The target is a C-type lectin domain-containing protein from Synaphobranchus kaupii.

Target sequence: MKQSVFVFLLISDNLILVKQSKTWDEALTYCRQHHDDLVSVSTETLQHWVKRRAESASTSHVWLGLRFSCTLRFWFWVNSEGLCYDNWALGNPGNECRHTGAIESRNGQKWKSLPETKRLNFICSK

Starting binder sequence: SKEELIRLYEKAFEDDPKKQELVKRKLLEAIALGGKALADFIYIVDKYKDSDLEEFEKKLEEMLEEERRQQ

Computed backbone of the complex, before any changes:
Amino acid sequence: MKQSVFVFLLISDNLILVKQSKTWDEALTYCRQHHDDLVSVSTETLQHWVKRRAESASTSHVWLGLRFSCTLRFWFWVNSEGLCYDNWALGNPGNECRHTGAIESRNGQKWKSLPETKRLNFICSK
Amino acid sequence: SKEELIRLYEKAFEDDPKKQELVKRKLLEAIALGGKALADFIYIVDKYKDSDLEEFEKKLEEMLEEERRQQ
């Protein structure tokens, strides 16, 4: 239990909410320049901490490192983590080109497929 | 699998033999560099697939050079 709390605190320190509103591509560039990458929510544990970070966002949704490949017709994490765990809102995802994944900043905090050009706050991982 | 990715890209570029050959060659390079390079490759192909051939090749090679530098 105490080791688990210590690991959770280290995880939360590695999640950075950036309260600047950027398109998904701009957010990716920012994270790769200043931190490591846009966040992958590959586990339920990460979902817990990501949603807590998202609560402080000034936008209704927050970008994740989740992208639909129009060429290959599947969703993937841009940092190459496996997409086994998911938390899609009902009716999501659509398989729509030029769409990327975001988390609802509050209320439900499910994942939504949104146009990549939407300007949102975002979470980087370190 | 590698074979499945090759088939998907072959189909996606079936009407553009020059881009198809390029993508298949660069895909193998990305796979050899690792999962992060492969994810970057997928993103770059999606972003630039409709660019002219010179720009498409330039962007793929720039991505691969950056991934090699990080090895």

Every structure and binding outcome here is a prediction from computer models of the binder and target together, and none has been measured.

How does Gly35Pro alter the way the binder recognises the target? Predicted recognition is essentially unchanged. Gly35 sits in the loop leading into the binder's third helix and only grazes the target's Ser80, as does the proline. The binder's Ala39 loses its contact with the target's Val78, at no apparent cost. The starting design remains the best design so far.

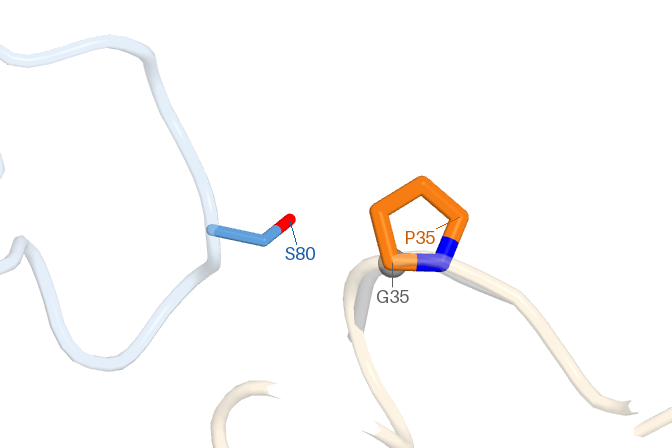
Gly35Pro beside the target's Ser80, with the old side chain in gray, the new one in orange and target residues in blue. Each close-up shows one of several predicted models, with close polar atoms joined by dashes; some don't hold up in repeat predictions, and the text doesn't count them.

Would Lys2Glu + Gly35Pro + Asp40Glu compromise the binder's hold on the target? Probably not; the modelled hold stays about the same. Position 2, in the first helix, has no lasting contact with the target as either residue, and Pro35 again just brushes Ser80. In the third helix, Asp40 forms a salt bridge with the target's Arg32, and the longer glutamate keeps both the negative charge and the bridge. These changes are set aside.

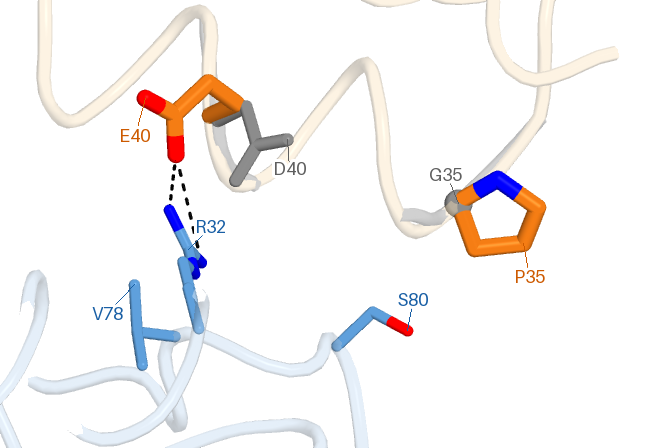
Asp40Glu and Gly35Pro, with the target's Arg32, Val78 and Ser80.

What is the call on Ala39Gly: keep, cut or indifferent? Keep; predicted binding improves. Ala39, in the third helix, rests against the target's Phe76, Val78 and Ser80. Glycine gives up that packing, and its backbone forms a hydrogen bond with Ser80 instead. The backbones of the binder's Gly35 and Lys36 also bond to Ser80, and Lys36 gains a hydrogen bond to the backbone of the target's Asp36.

Glycine usually costs a helix some stability, but removing the methyl group probably lets this end of the helix settle closer to the target. This variant becomes the best design so far.

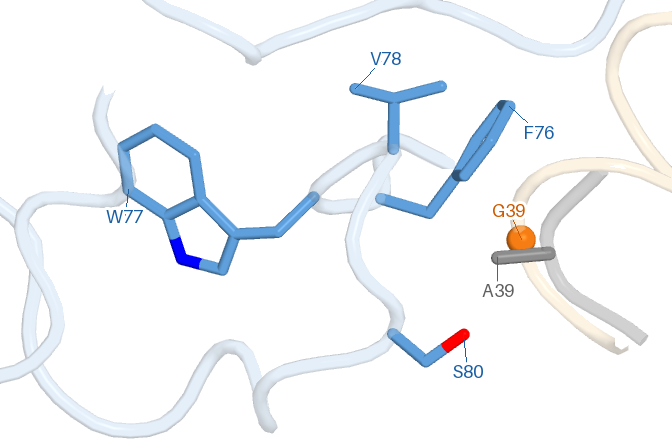
Ala39Gly, with the target's Phe76, Trp77, Val78 and Ser80.

Is Leu8Lys + Tyr9Phe + Phe13Tyr positive, negative or null for affinity? Negative, the model predicts. All three changes lie in the first helix. Leu8 lies against the target's Leu72 and Phe74, whereas lysine reaches only Phe74. Phe9 keeps the tyrosine's contacts with the target's Thr71 and Leu72, and Tyr13 meets Thr71 more fully than Phe13 does. Elsewhere, the binder's Val45 gains contact with Thr71, and its Lys47 loses a salt bridge to the target's Asp25.

Putting a charge beside a hydrophobic patch is a plausible cause, but this step cannot separate the changes. None is carried forward.

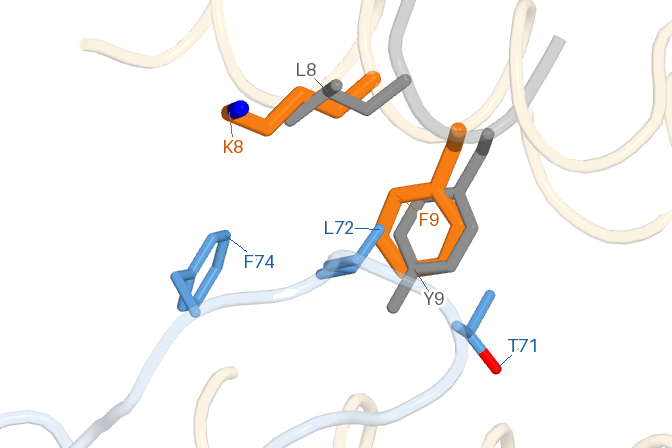
Tyr9Phe and Leu8Lys, with the target's Thr71, Leu72 and Phe74.

Up, down or flat: where does Asp52Pro take binding? Flat, in the prediction. Position 52 is in a binder loop after the third helix, and neither residue makes a steady contact with the target. Proline restricts the backbone, but that brings no evident benefit here, so Asp52 stays.

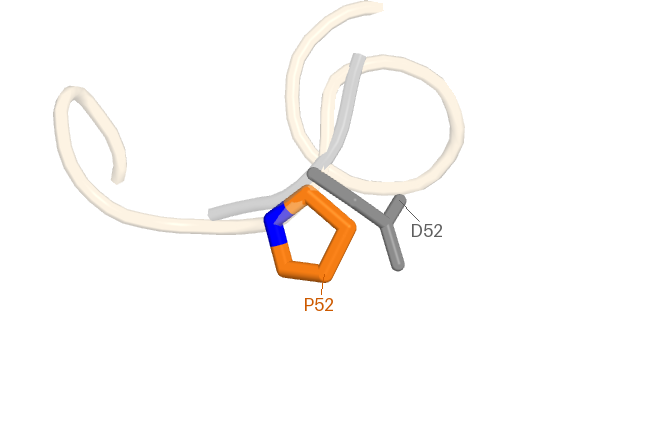
Asp52Pro, with no target residue near enough to be drawn.

How would you characterise the outcome of Leu38Asn + Ser51Glu + Gln70Ala? Computed binding is much the same. Position 38, in the third helix, only skims the target's Ser80, whether it is hydrophobic leucine or polar asparagine. The binder's positions 51, in a loop, and 70, in the fourth helix, stay clear of the target before and after. The best design so far still differs from the start only by Ala39Gly.

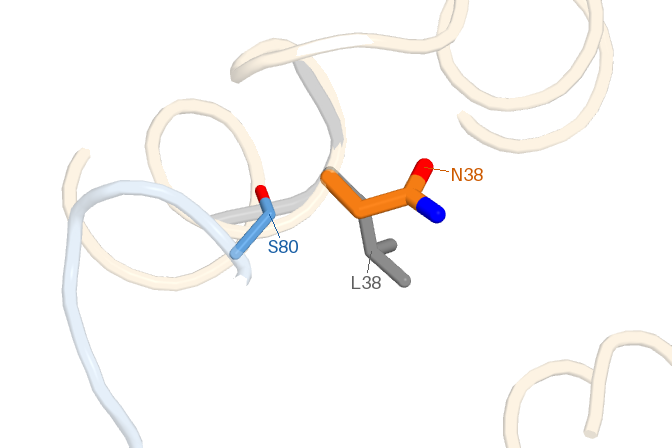
Leu38Asn beside the target's Ser80.

What does Asp46Ser do to the binder's recognition of the target? Predicted recognition worsens sharply. From the third helix, Asp46 sits against the target's Ser69 and makes hydrogen bonds with Ser69, Thr71 and the backbone of Cys70 and Thr71. Serine makes only glancing contact with those residues.

A carboxylate can accept hydrogen bonds from several hydroxyl and backbone NH groups at once, which suits this stretch of the target. Serine is polar too, but it is shorter and uncharged, and apparently cannot span the site. Asp46 is retained.

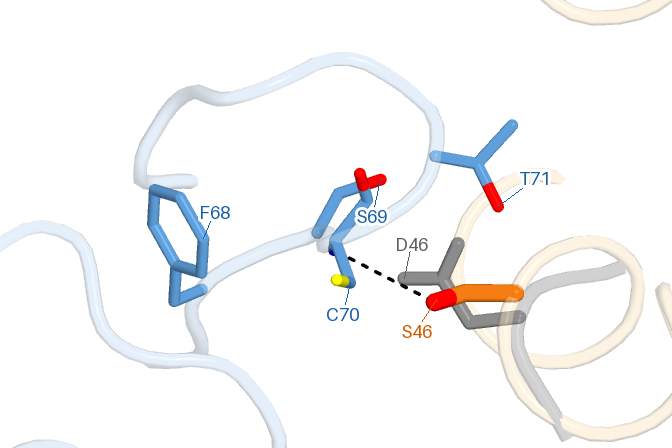
Asp46Ser, with the target's Phe68, Ser69, Cys70 and Thr71.

Is Gly35Tyr likely to compromise the hold on the target? Yes, the predicted hold is far weaker. Tyrosine keeps this loop position's backbone hydrogen bond to the target's Ser80 and adds packing against it. Next door, however, the binder's Lys36 loses its hydrogen bond to the target's Asp36 backbone, its salt bridge with Asp37 and its contact with Asn79.

The compact proline is tolerated here in the starting design, so the trouble may be the bulk of the aromatic ring, which could push Lys36 away from its partners. Gly35 stays.

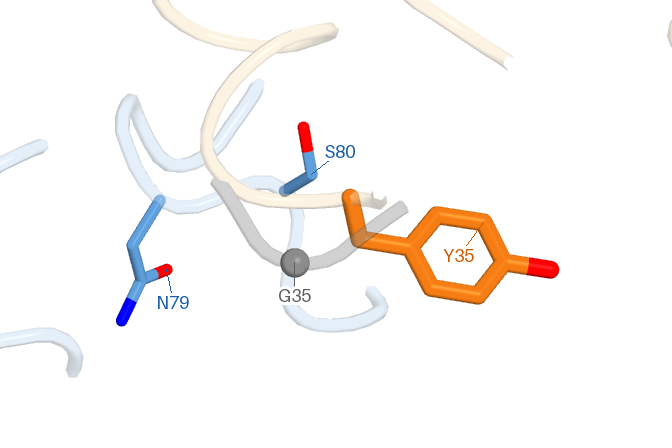
Gly35Tyr, with the target's Asn79 and Ser80.

Keep, cut or indifferent: what about Leu27Ala? Indifferent; modelled binding is flat. Position 27 is in the second helix and has no steady contact with the target as leucine or alanine. The binder's Leu5 shifts from the target's Phe74 to Leu72, trading one hydrophobic partner for another. The change is not adopted at this step.

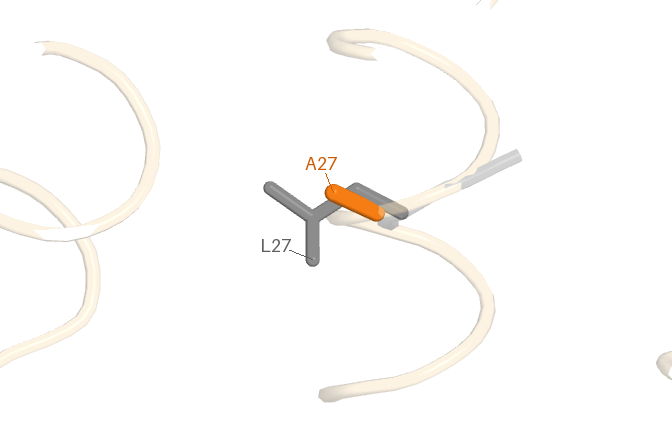
Leu27Ala, with no target residue within drawing range.

How does Leu27Ala + Leu38Asn + Tyr43Met rate for affinity: positive, negative or null? Positive, according to the model. Ala27 remains away from the target and Asn38 still just brushes Ser80. In the third helix, Tyr43 lies against the target's Trp24, Leu28 and Arg67 and makes a hydrogen bond with Asp25. Methionine loses that bond but keeps the packing and extends it to Phe76 and Val78. Around the target's Thr71, the binder's Ala12 and Val45 come into contact as Tyr9 moves off. The Lys36 backbone bond to Ser80 and the Lys47 salt bridge to Asp25 are lost.

A flexible, nonpolar side chain may fill this largely hydrophobic pocket better than a rigid ring. The changes at 27 and 38 make little difference in earlier steps, which suggests a role for methionine, though it is not tested alone. All three enter the best design so far.

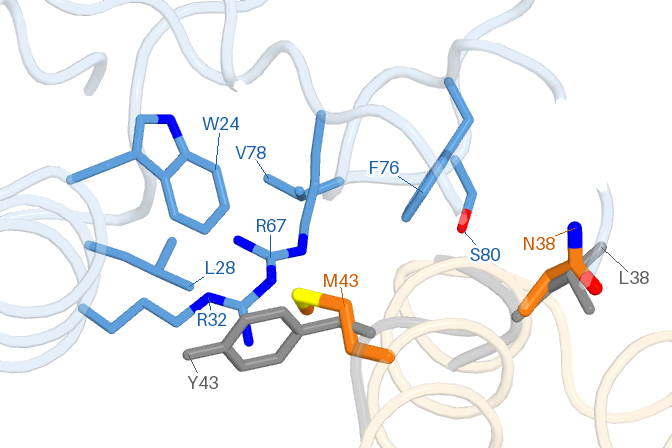
Tyr43Met and Leu38Asn, with the target's Trp24, Leu28, Arg32, Arg67, Phe76, Val78 and Ser80.

Does Phe13Tyr + Lys36Glu + Gly39Lys send binding up, down or leave it flat? Predicted binding goes down. Position 13 touches the target's Thr71 with either ring. The binder's Lys36 sits near the like-charged Arg32 of the target but forms salt bridges with Asp36 and Asp37. Glutamate reverses this, pairing with Arg32 while facing the negative aspartates. Lys39 presses against Phe76, Val78 and Ser80, and the backbone bonds from positions 35 and 39 to Ser80 disappear. The binder's Ile42 and Lys49 also lose contact with Phe74 and Thr71 respectively, although Asp46 gains a bond to the Cys70 backbone.

Both the charge reversal and the return of a side chain at 39 could contribute. The set is dropped.

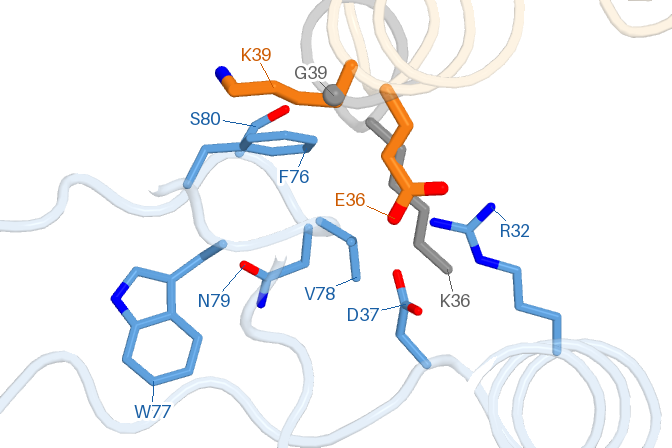
Lys36Glu and Gly39Lys, with the target's Arg32, Asp37, Phe76, Trp77, Val78, Asn79 and Ser80.

What is the binding outcome of Tyr9Phe + Leu22Met + Met43Tyr? The model predicts impaired binding. Position 9 keeps its contact with the target's Leu72, and position 22, in the second helix, stays off the interface. Tyrosine at 43 recovers the hydrogen bond to Asp25 but no longer reaches Phe76 and Val78. The binder's Lys47 gains salt bridges with the target's Asp25 and Glu116 while coming close to the like-charged Arg67, and Leu5 loses contact with Phe74.

The extra polar contacts do not add up to a better design. This fits a preference for methionine at 43, though the accompanying changes leave some doubt. The best design so far stands.

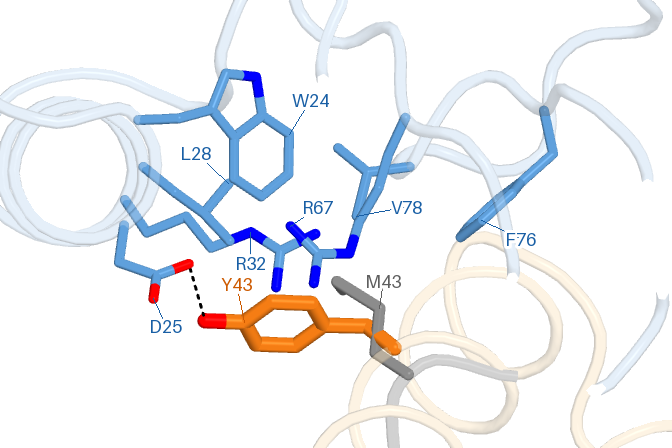
Met43Tyr, with the target's Trp24, Asp25, Leu28, Arg32, Arg67, Phe76 and Val78.

How does Ala12Asp alter recognition of the target? Modelled recognition becomes much worse. Ala12, in the first helix, is nestled against the target's Thr71. Aspartate still touches Thr71 but gains no hydrogen bond or salt bridge, and the binder's Phe13 loses its own contact with that threonine. The contacts change little for so large a drop; a likely explanation is the cost of partly burying a charge without a partner. Ala12 stays.

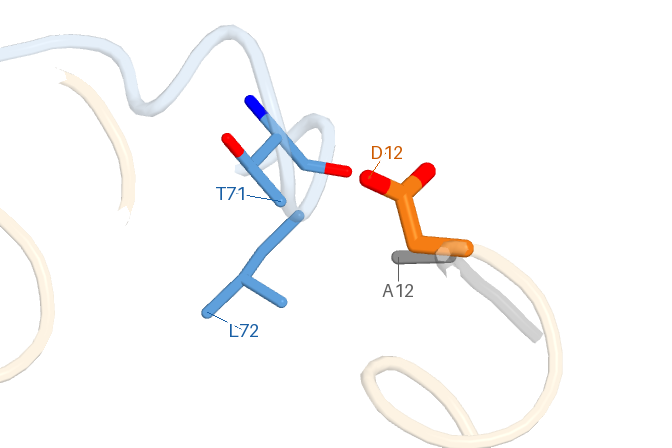
Ala12Asp, with the target's Thr71 and Leu72.

Would Leu5Phe + Phe13His + Ala37Arg compromise the binder's hold? Yes, severely, in the prediction. In the first helix, Phe5 meets the target's Phe74 as leucine does, while His13 keeps only a faint touch on Thr71. Position 37, in the third helix, grazes Ser80 before and after. The binder's Lys36 moves away from Arg32 and loses its hydrogen bond and salt bridge to the target's Asp36, while the backbones of Lys36 and Asn38 gain bonds to Ser80.

Contacts weaken in separate parts of the interface, so no single change can be blamed. None is kept.

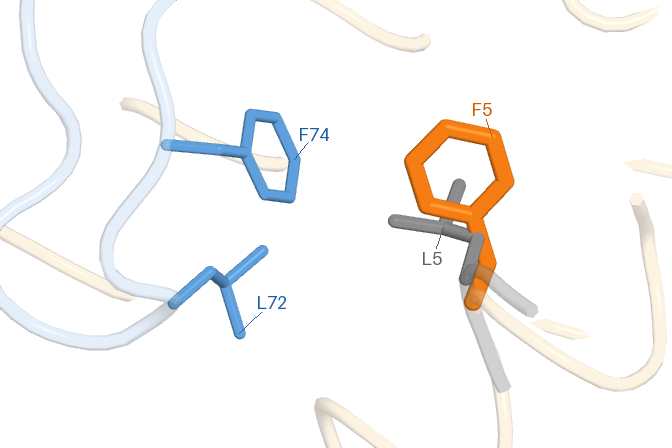
Leu5Phe, with the target's Leu72 and Phe74.

What is the call on Val45Arg: keep, cut or indifferent? Cut; predicted binding is far worse. Val45, in the third helix, sits against the target's Thr71 next to the binder's Asp46. With arginine, the model cannot place the binder reliably, so there are no new contacts to read. A long, charged side chain probably does not fit where the compact valine does.

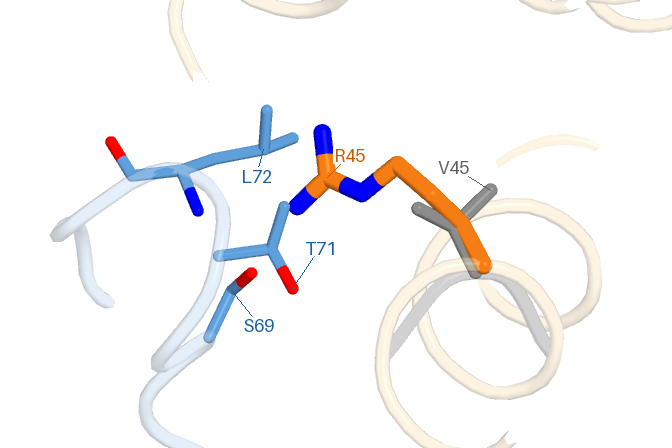
Val45Arg overlaid on the pose of the best design so far, with the target's Ser69, Thr71 and Leu72.

Does Lys36Ala + Gly39Asn + Asp46Trp rate as positive, negative or null for affinity? Strongly negative, by prediction, and again no reliable binding arrangement emerges. Alanine cannot make the salt bridges of Lys36 with the target's Asp36 and Asp37. Asparagine adds bulk where the Gly39 backbone meets Ser80, and tryptophan replaces the carboxylate that bonds to Ser69 and Thr71. Any of these could contribute, and the set is discarded.

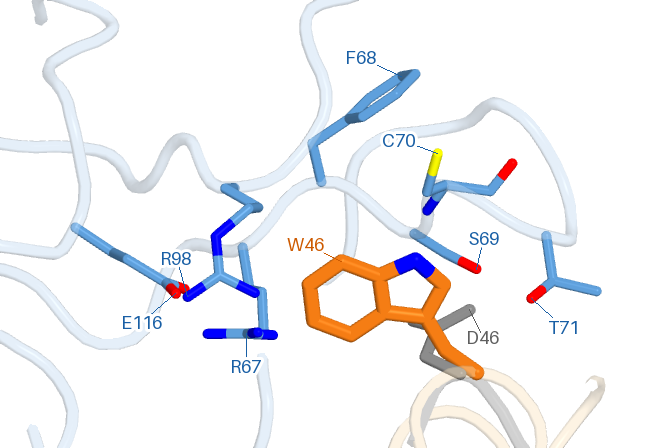
Asp46Trp, from the variant overlaid on the pose of the best design so far, with the target's Arg67, Phe68, Ser69, Cys70, Thr71, Arg98 and Glu116.

The best design overall carries Leu27Ala + Leu38Asn + Ala39Gly + Tyr43Met. It is predicted to bind better than the starting design, and its interface is modelled with confidence.

Final binder sequence: SKEELIRLYEKAFEDDPKKQELVKRKALEAIALGGKANGDFIMIVDKYKDSDLEEFEKKLEEMLEEERRQQ

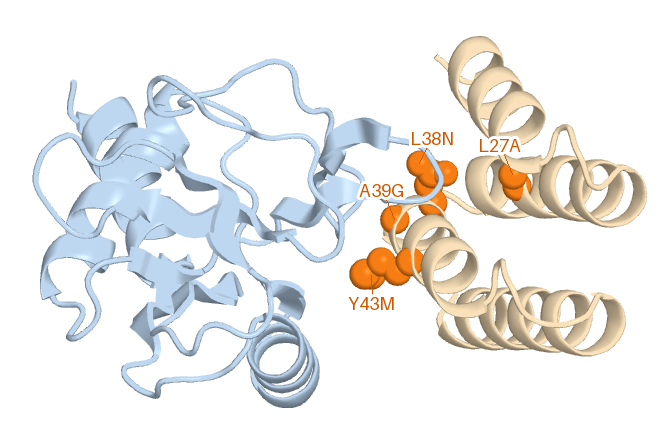
The final complex, with the target in pale blue, the binder in pale orange and side chains that differ from the start as orange spheres.

For this target, the predictions favor a binder whose third helix carries most of the interface. They favor aspartate at 46 to bond with the target's Ser69 and Thr71, and glycine at 39 and 35 so that the backbone can reach Ser80. Less directly, they support lysine at 36 facing the target's Asp36 and Asp37, and methionine at 43 among Trp24, Leu28, Arg67, Phe76 and Val78. Either acidic residue at 40 can pair with Arg32.

The rest of the modelled interface is mostly nonpolar. The binder's Leu5, Leu8, Tyr9 and Ile42 cover the target's Leu72, Phe74 and Phe76, while its Ala12, Phe13, Val45 and Lys49 surround Thr71. The predictions argue against aspartate at 12, arginine at 45, an aromatic ring at 35 and shortening Asp46 to serine. They also give no reason to seek extra polar contacts at the expense of close hydrophobic packing.